The target is a DUF3887 domain-containing protein from Aquimarina.

Target sequence: MRKLTYVLLLFGFHFGFAQTDADYDKSITTAIEAFKTGDEKKVFDLFSTDLQTTLSAEKIKELLTGTVKEFGAPSGEFDFMMEEEGVKRYLIQTDVDSFMLEIKLSGDLKITSFSVH

Starting minibinder sequence: MSERELRELLEELYEAYNRVFVRERRRARRGDADFEEIEEEIEYFLEVAEEYRGRNGLAENAGEVFARRLRALLEELRAQ

Predicted complex (target, then binder):
Amino acid sequence: MRKLTYVLLLFGFHFGFAQTDADYDKSITTAIEAFKTGDEKKVFDLFSTDLQTTLSAEKIKELLTGTVKEFGAPSGEFDFMMEEEGVKRYLIQTDVDSFMLEIKLSGDLKITSFSVH
Amino acid sequence: MSERELRELLEELYEAYNRVFVRERRRARRGDADFEEIEEEIEYFLEVAEEYRGRNGLAENAGEVFARRLRALLEELRAQ
Repeated sequence: MRKLTYVLLLFGFHFGFAQTDADYDKSITTAIEAFKTGDEKKVFDLFSTDLQTTLSAEKIKELLTGTVKEFGAPSGEFDFMMEEEGVKRYLIQTDVDSFMLEIKLSGDLKITSFSVH
Repeated sequence: MSERELRELLEELYEAYNRVFVRERRRARRGDADFEEIEEEIEYFLEVAEEYRGRNGLAENAGEVFARRLRALLEELRAQ
């Protein structure tokens, strides 16, 4: 077993801003609860400072309630579909339809992009 | 496959999936769901997944996701 090869792989992981699938699953689950309860603070408090200045808590409340009005309440099921330019796109299942949630996490696990399609 | 081509494919697959899902759930409320059409669309998405197996993991995954979701819908509607 060659220790040098193993060390190079570990260095690759240690020097990147690496968000795990589990980190995204946690953020998506929190977002789903925010959609279900209309509690915009649950996601707004996770926003980066920059995102907070461009996407106010009031706008997030309107997004959450408007999404549920149009597509239905999330059931809890979601699936990763695609990543483009660091933004991950998830298919969110509801009781009557579905919608796409686009989200990006920073290295310190703040939400830097958040939108519905 | 380019990132643009993949995005366009995923959008087409989503539109096809969503049309069947929403329409047949609405029809089910009237007792008019077409189970054969749901089954045909499931088969289509499974064929997409098989086409992209070993070629593009995201396209394969999309086919699998949409087939699974339509299968769950079909099972739900049959139980009503």

All structures and binding outcomes described here come from computational prediction, not from measurement.

## Variant 1: Leu10 to Lys

Replacing Leu10 with Lys in the binder's first helix is predicted to impair binding severely. Leu10 rests against target Met82, whereas the variant cannot be placed on the target with confidence. A charged amine is probably a poor partner for this nonpolar surface.

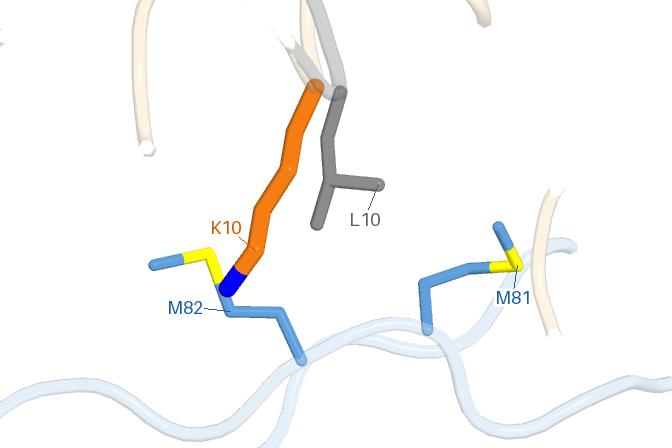
Leu10 to Lys, overlaid on the earlier pose near Met81 and Met82, with the old side chain gray, the new one orange and target residues blue. Throughout, dashed lines are the polar contacts of just the one model drawn; only those that persist from model to model count as bonds in the text.

## Variant 2: Arg69 to Leu

With Arg69 to Leu, in the binder's third helix, predicted affinity falls steeply. The arginine forms salt bridges with target Glu77 and Asp79, and packs against and hydrogen bonds to Gln93 and Leu91, the latter through its backbone. Leucine offers neither charge nor side-chain hydrogen bonds, which may explain why no reliable pose emerges.

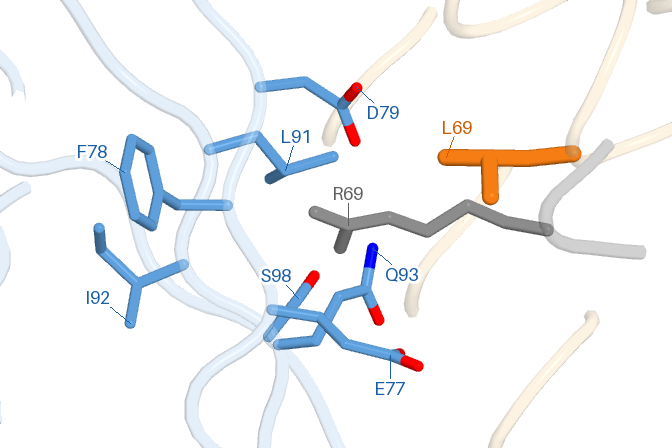
Arg69 to Leu, with target Glu77, Asp79, Leu91 and Gln93.

## Variant 3: Arg25 to Lys

The modelled interaction gets stronger when Arg25, in the binder's first helix, becomes Lys. Lysine keeps the hydrogen bond to the backbone of target loop residue Asp95 but gives up packing on Val96. Elsewhere, binder Tyr14 gains a hydrogen bond to target Ser98, while binder Tyr17 hydrogen bonds to target Gln93 and binder Phe21 packs against it. The smaller charged tip may let the helix settle more closely. This variant becomes the running best.

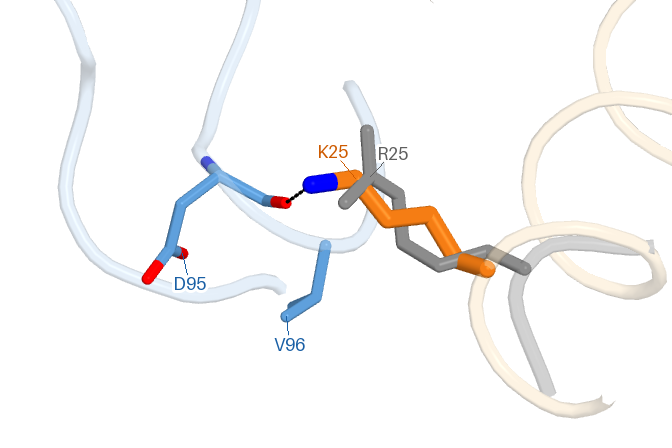
Arg25 to Lys, beside target Asp95 and Val96.

## Variant 4: Asn18 to Leu

Asn18 to Leu, also in the first helix, greatly decreases predicted affinity. In the running best, the asparagine hydrogen bonds to target Asp97 and Ser98, where the loop meets a strand. Leucine is similar in size but cannot make these bonds, a likely reason the binding pose becomes uncertain.

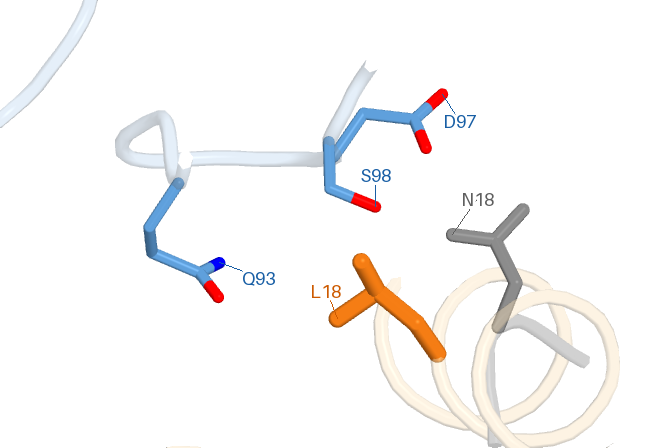
Leu replacing Asn18, overlaid on the earlier pose with target Gln93, Asp97 and Ser98.

## Variant 5: Leu58 to Ala

Predicted affinity is essentially unchanged by Leu58 to Ala in the third helix. Leucine packs against target Phe80, while alanine only grazes Met81, and binder Arg7 also loses its packing on target Met82. These contacts appear to contribute little. The running best keeps Leu58.

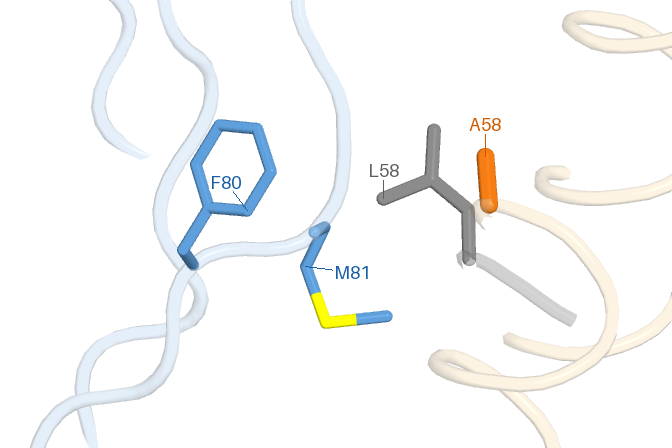
Leu58 to Ala, near target Phe80 and Met81.

## Variant 6: Lys25 to His

Changing Lys25 to His makes the modelled interaction much weaker. The hydrogen bond to the target's Asp95 backbone disappears, and histidine finds no lasting contact in its place. Binder Phe21 also stops packing on target Gln93. A shorter, mostly uncharged ring probably cannot engage the loop as lysine or arginine does.

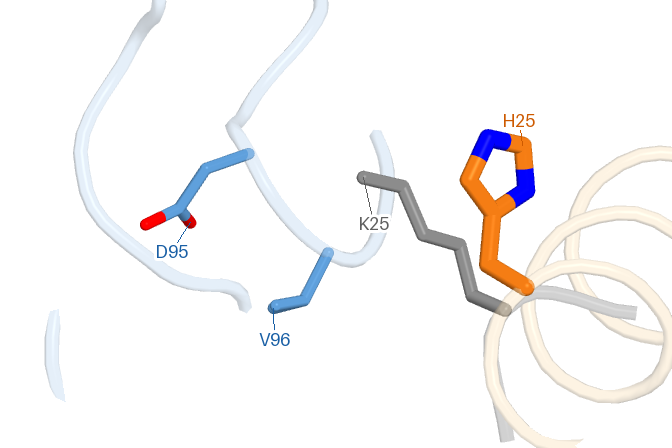
Lys25 to His, with target Asp95 and Val96.

## Variant 7: Tyr17 to Lys

Tyr17 to Lys, in the first helix, is predicted to impair binding strongly. Tyrosine hydrogen bonds to Gln93 on a target strand, whereas the variant has no dependable pose. Lysine can also donate hydrogen bonds, so the ring's shape, or the absence of charge, may matter here.

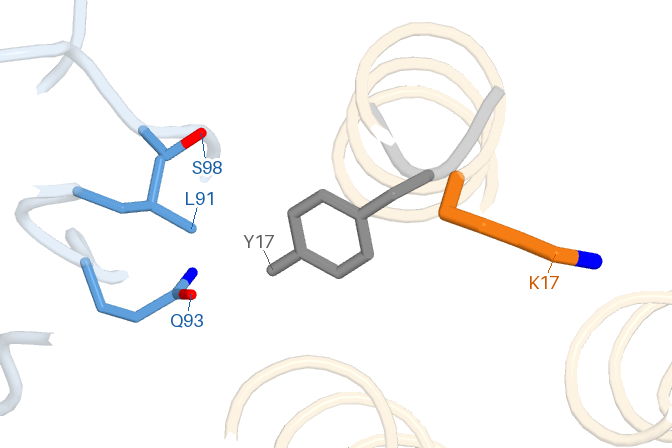
Tyr17 to Lys, superimposed on the earlier pose with target Leu91, Gln93 and Ser98.

## Variant 8: Glu3 to Asp

Glu3 to Asp, near the binder's N-terminus, leaves the modelled interaction about as strong as before. Glu3 lies against target Glu84, bringing like charges together. The shorter aspartate withdraws from that contact and merely brushes Met82, so any relief from repulsion may be offset by lost packing. The replacement is not kept.

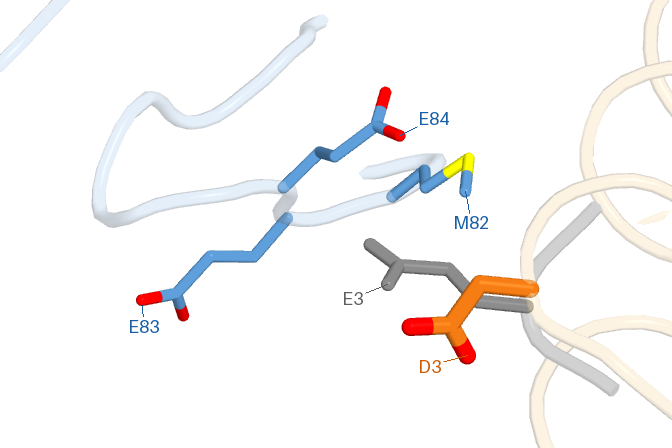
Glu3 to Asp, alongside target Met82, Glu83 and Glu84.

## Variant 9: Arg69 to Ser

When Arg69 becomes Ser, predicted affinity decreases sharply. No trustworthy pose remains to replace the one in which arginine pairs with target Glu77 and Asp79 and contacts Leu91 and Gln93. Since small, polar serine fares poorly just as leucine does, the position probably needs length and positive charge.

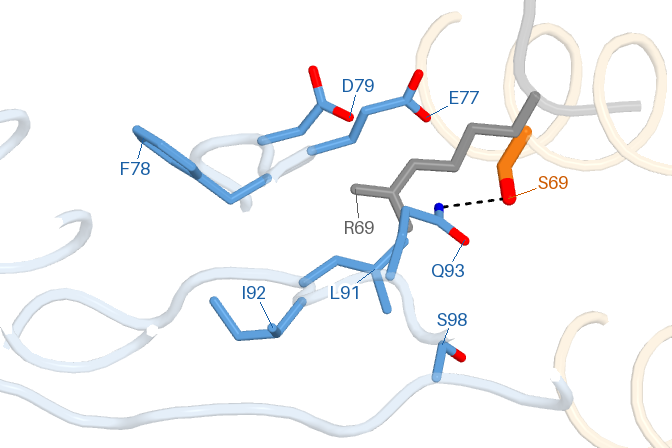
Arg69 to Ser, facing target Glu77, Asp79, Leu91 and Gln93.

## Variant 10: Lys25 to Phe

A large fall in predicted affinity follows Lys25 to Phe. Phenylalanine's side chain cannot hydrogen bond to the backbone of target Asp95, and the complex is no longer confidently modelled. Together with the histidine result, this suggests that the loop prefers a flexible, positively charged donor to a ring.

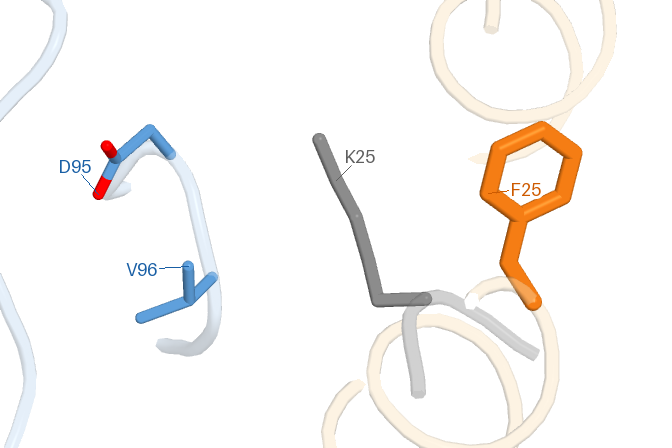
Lys25 to Phe, laid over the earlier pose beside target Asp95 and Val96.

## Variant 11: Arg7 to Leu

The modelled interaction gets far weaker with Arg7 to Leu in the first helix. Leucine retains packing on target Met82 but loses the arginine's salt bridge and packing with Glu84. Added packing between binder Val65 and target Met81 does not compensate, suggesting that the charge pair is the important contact.

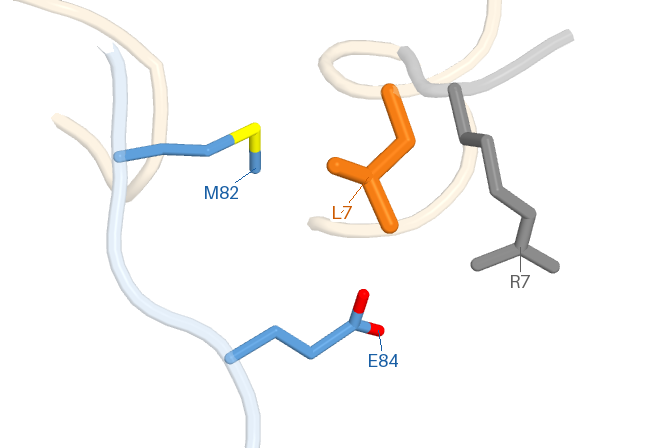
Arg7 to Leu, next to target Met82 and Glu84.

## Variant 12: Glu3 to Gln

Replacing Glu3 with Gln is predicted to improve binding. Glutamine still lies against target Glu84, now without repulsion, and adds packing on Met82 and a hydrogen bond to the Glu83 backbone. Unlike aspartate, it keeps glutamate's reach while offering a neutral donor, which probably accounts for the gain. The running best now carries Gln3 and Lys25.

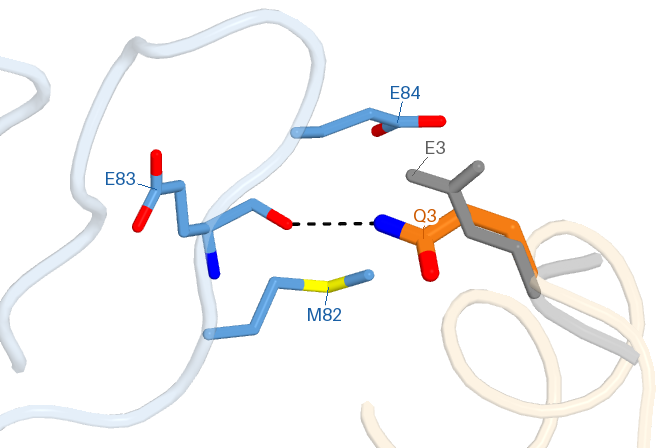
Glu3 to Gln, with target Met82, Glu83 and Glu84.

## Variant 13: Asn18 to Arg

With Asn18 to Arg, predicted affinity falls a long way. The pose in which asparagine hydrogen bonds to target Asp97 and Ser98 gives way to an uncertain one. Although arginine could in principle pair with Asp97, it may be too long for a site that suits a compact amide.

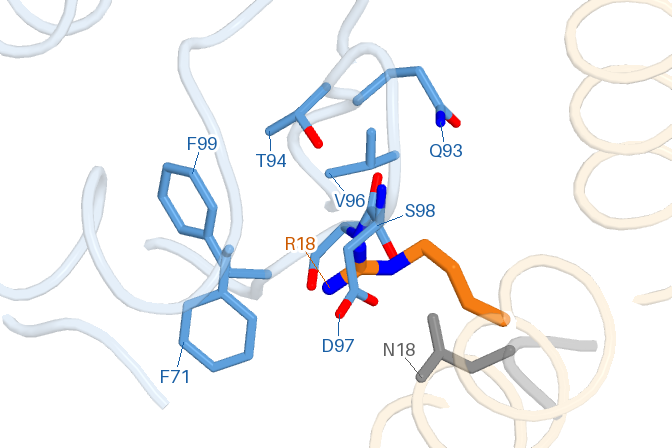
Asn18 to Arg, overlaid on the earlier pose among target Gln93, Val96, Asp97 and Ser98.

## Variant 14: Phe21 to Leu

Predicted affinity rises when Phe21, in the first helix, is replaced by Leu. Phenylalanine contacts target Gln93, Val96 and Asp97, whereas leucine touches only Asp97. However, binder Tyr17 now packs on target Leu91, and binder Lys25 gains packing on target Val96 and a hydrogen bond to the Thr94 backbone. Binder Arg69 keeps its salt bridges but loses its contacts with target Leu91 and its hydrogen bond to Gln93. The smaller side chain may let its neighbours fit better, and Leu21 joins the running best.

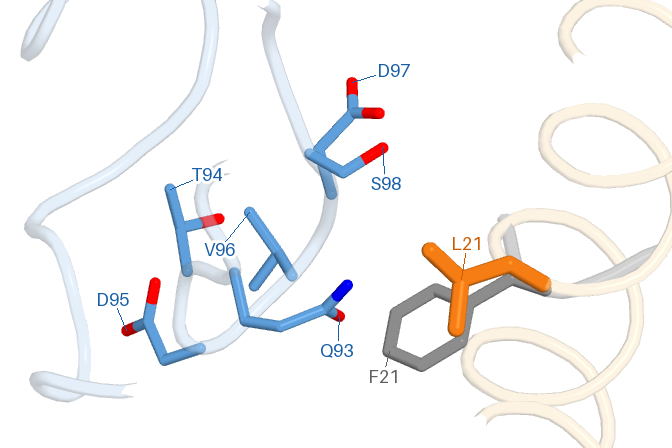
Phe21 to Leu, near target Gln93, Val96 and Asp97.

## Variant 15: Asn18 to Arg

Asn18 to Arg, now made alongside Leu21, is again predicted to impair binding severely. Asparagine's hydrogen bonds to target Asp97 and Ser98 are given up, and no convincing pose is found. The smaller neighbour at position 21 does not appear to make arginine acceptable.

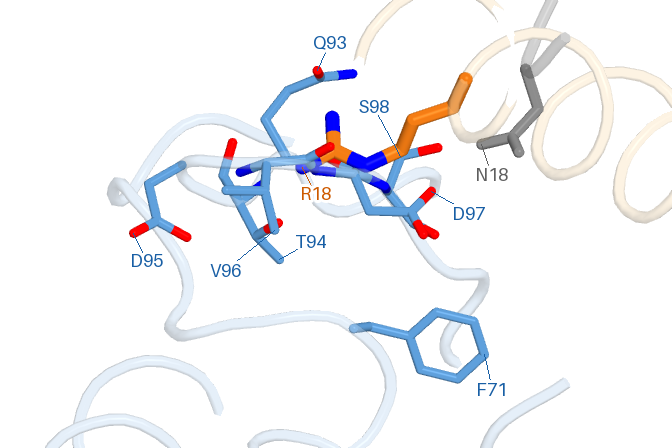
Asn18 to Arg, superimposed on the earlier pose with target Gln93, Asp95, Asp97 and Ser98.

## Variant 16: Phe66 to Gln

For Phe66 to Gln, in the third helix, the modelled interaction gets much weaker. The ring sits against Met81 and Leu91 on the target's strands, and without it the binder's placement is unreliable. A polar amide probably covers this hydrophobic patch poorly.

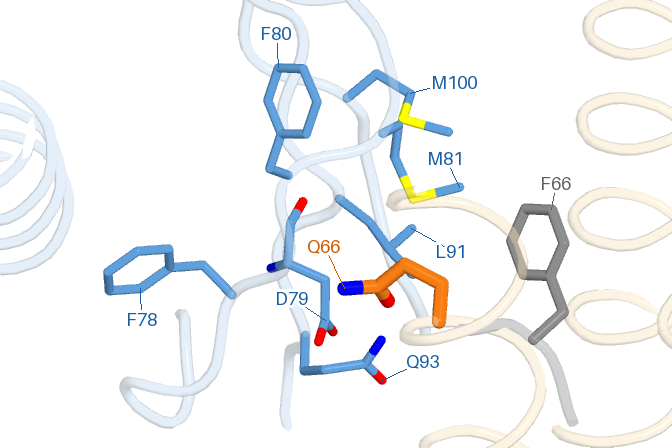
Phe66 to Gln, laid over the earlier pose with target Met81, Leu91 and Met100.

## Variant 17: Leu21 to Asn

Leu21 to Asn brings a large decrease in predicted affinity. Leucine packs against target Asp97, but asparagine only skims Gln93, Asp97 and Ser98. Binder Asn18 loses its hydrogen bond to target Asp97, and binder Lys25 trades its bond to the Asp95 backbone for packing on Asp95 and a bond to the Asp97 backbone. Nonpolar bulk at position 21 may help keep these neighbours aligned with the loop.

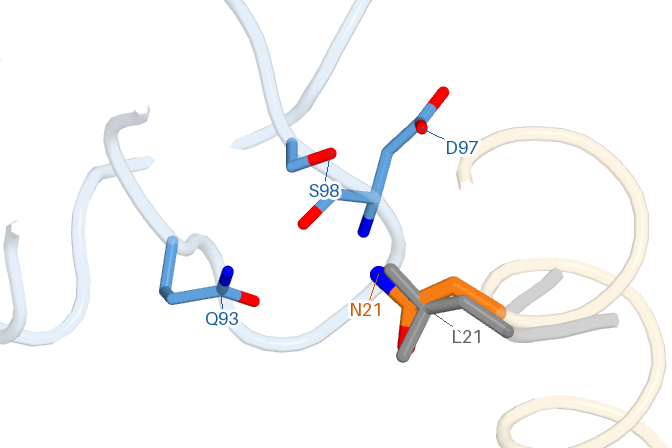
Leu21 to Asn, beside target Gln93, Asp97 and Ser98.

## The final design and the target's preferences

The best design overall is variant 14, which combines Arg25 to Lys, Glu3 to Gln and Phe21 to Leu. Its interface is confidently modelled, and its predicted affinity is far higher than that of the starting design.

Final sequence: MSQRELRELLEELYEAYNRVLVREKRRARRGDADFEEIEEEIEYFLEVAEEYRGRNGLAENAGEVFARRLRALLEELRAQ

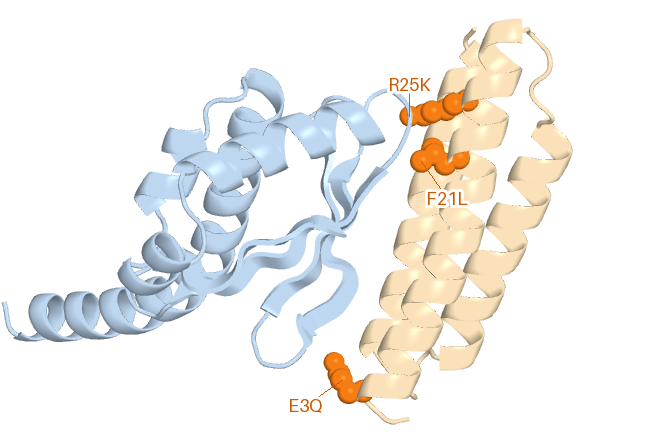
The final complex, with the target pale blue, the binder pale orange and side chains that differ from the start as orange spheres.

The predictions favor nonpolar side chains over the target's Met81, Met82, Leu91 and Met100, supplied by binder Leu10, Phe66, Tyr17 and the untested Tyr14. Around this patch, they favor long, positive side chains facing acidic residues: binder Arg7 opposite target Glu84, and binder Arg69 opposite target Glu77 and Asp79. Binder position 3, also beside Glu84, does best with neutral glutamine, while position 58 tolerates a smaller residue.

Along the target segment from Gln93 to Ser98, the preferred binder residues are a hydrogen-bonding tyrosine at 17, a compact amide at 18, a medium-sized nonpolar side chain at 21 and a lysine at 25 to reach the loop backbone. The predictions disfavor lysine at 10 or 17, polar amides at 21 or 66, leucine or arginine at 18, rings at 25 and loss of the positive charge at 7 or 69.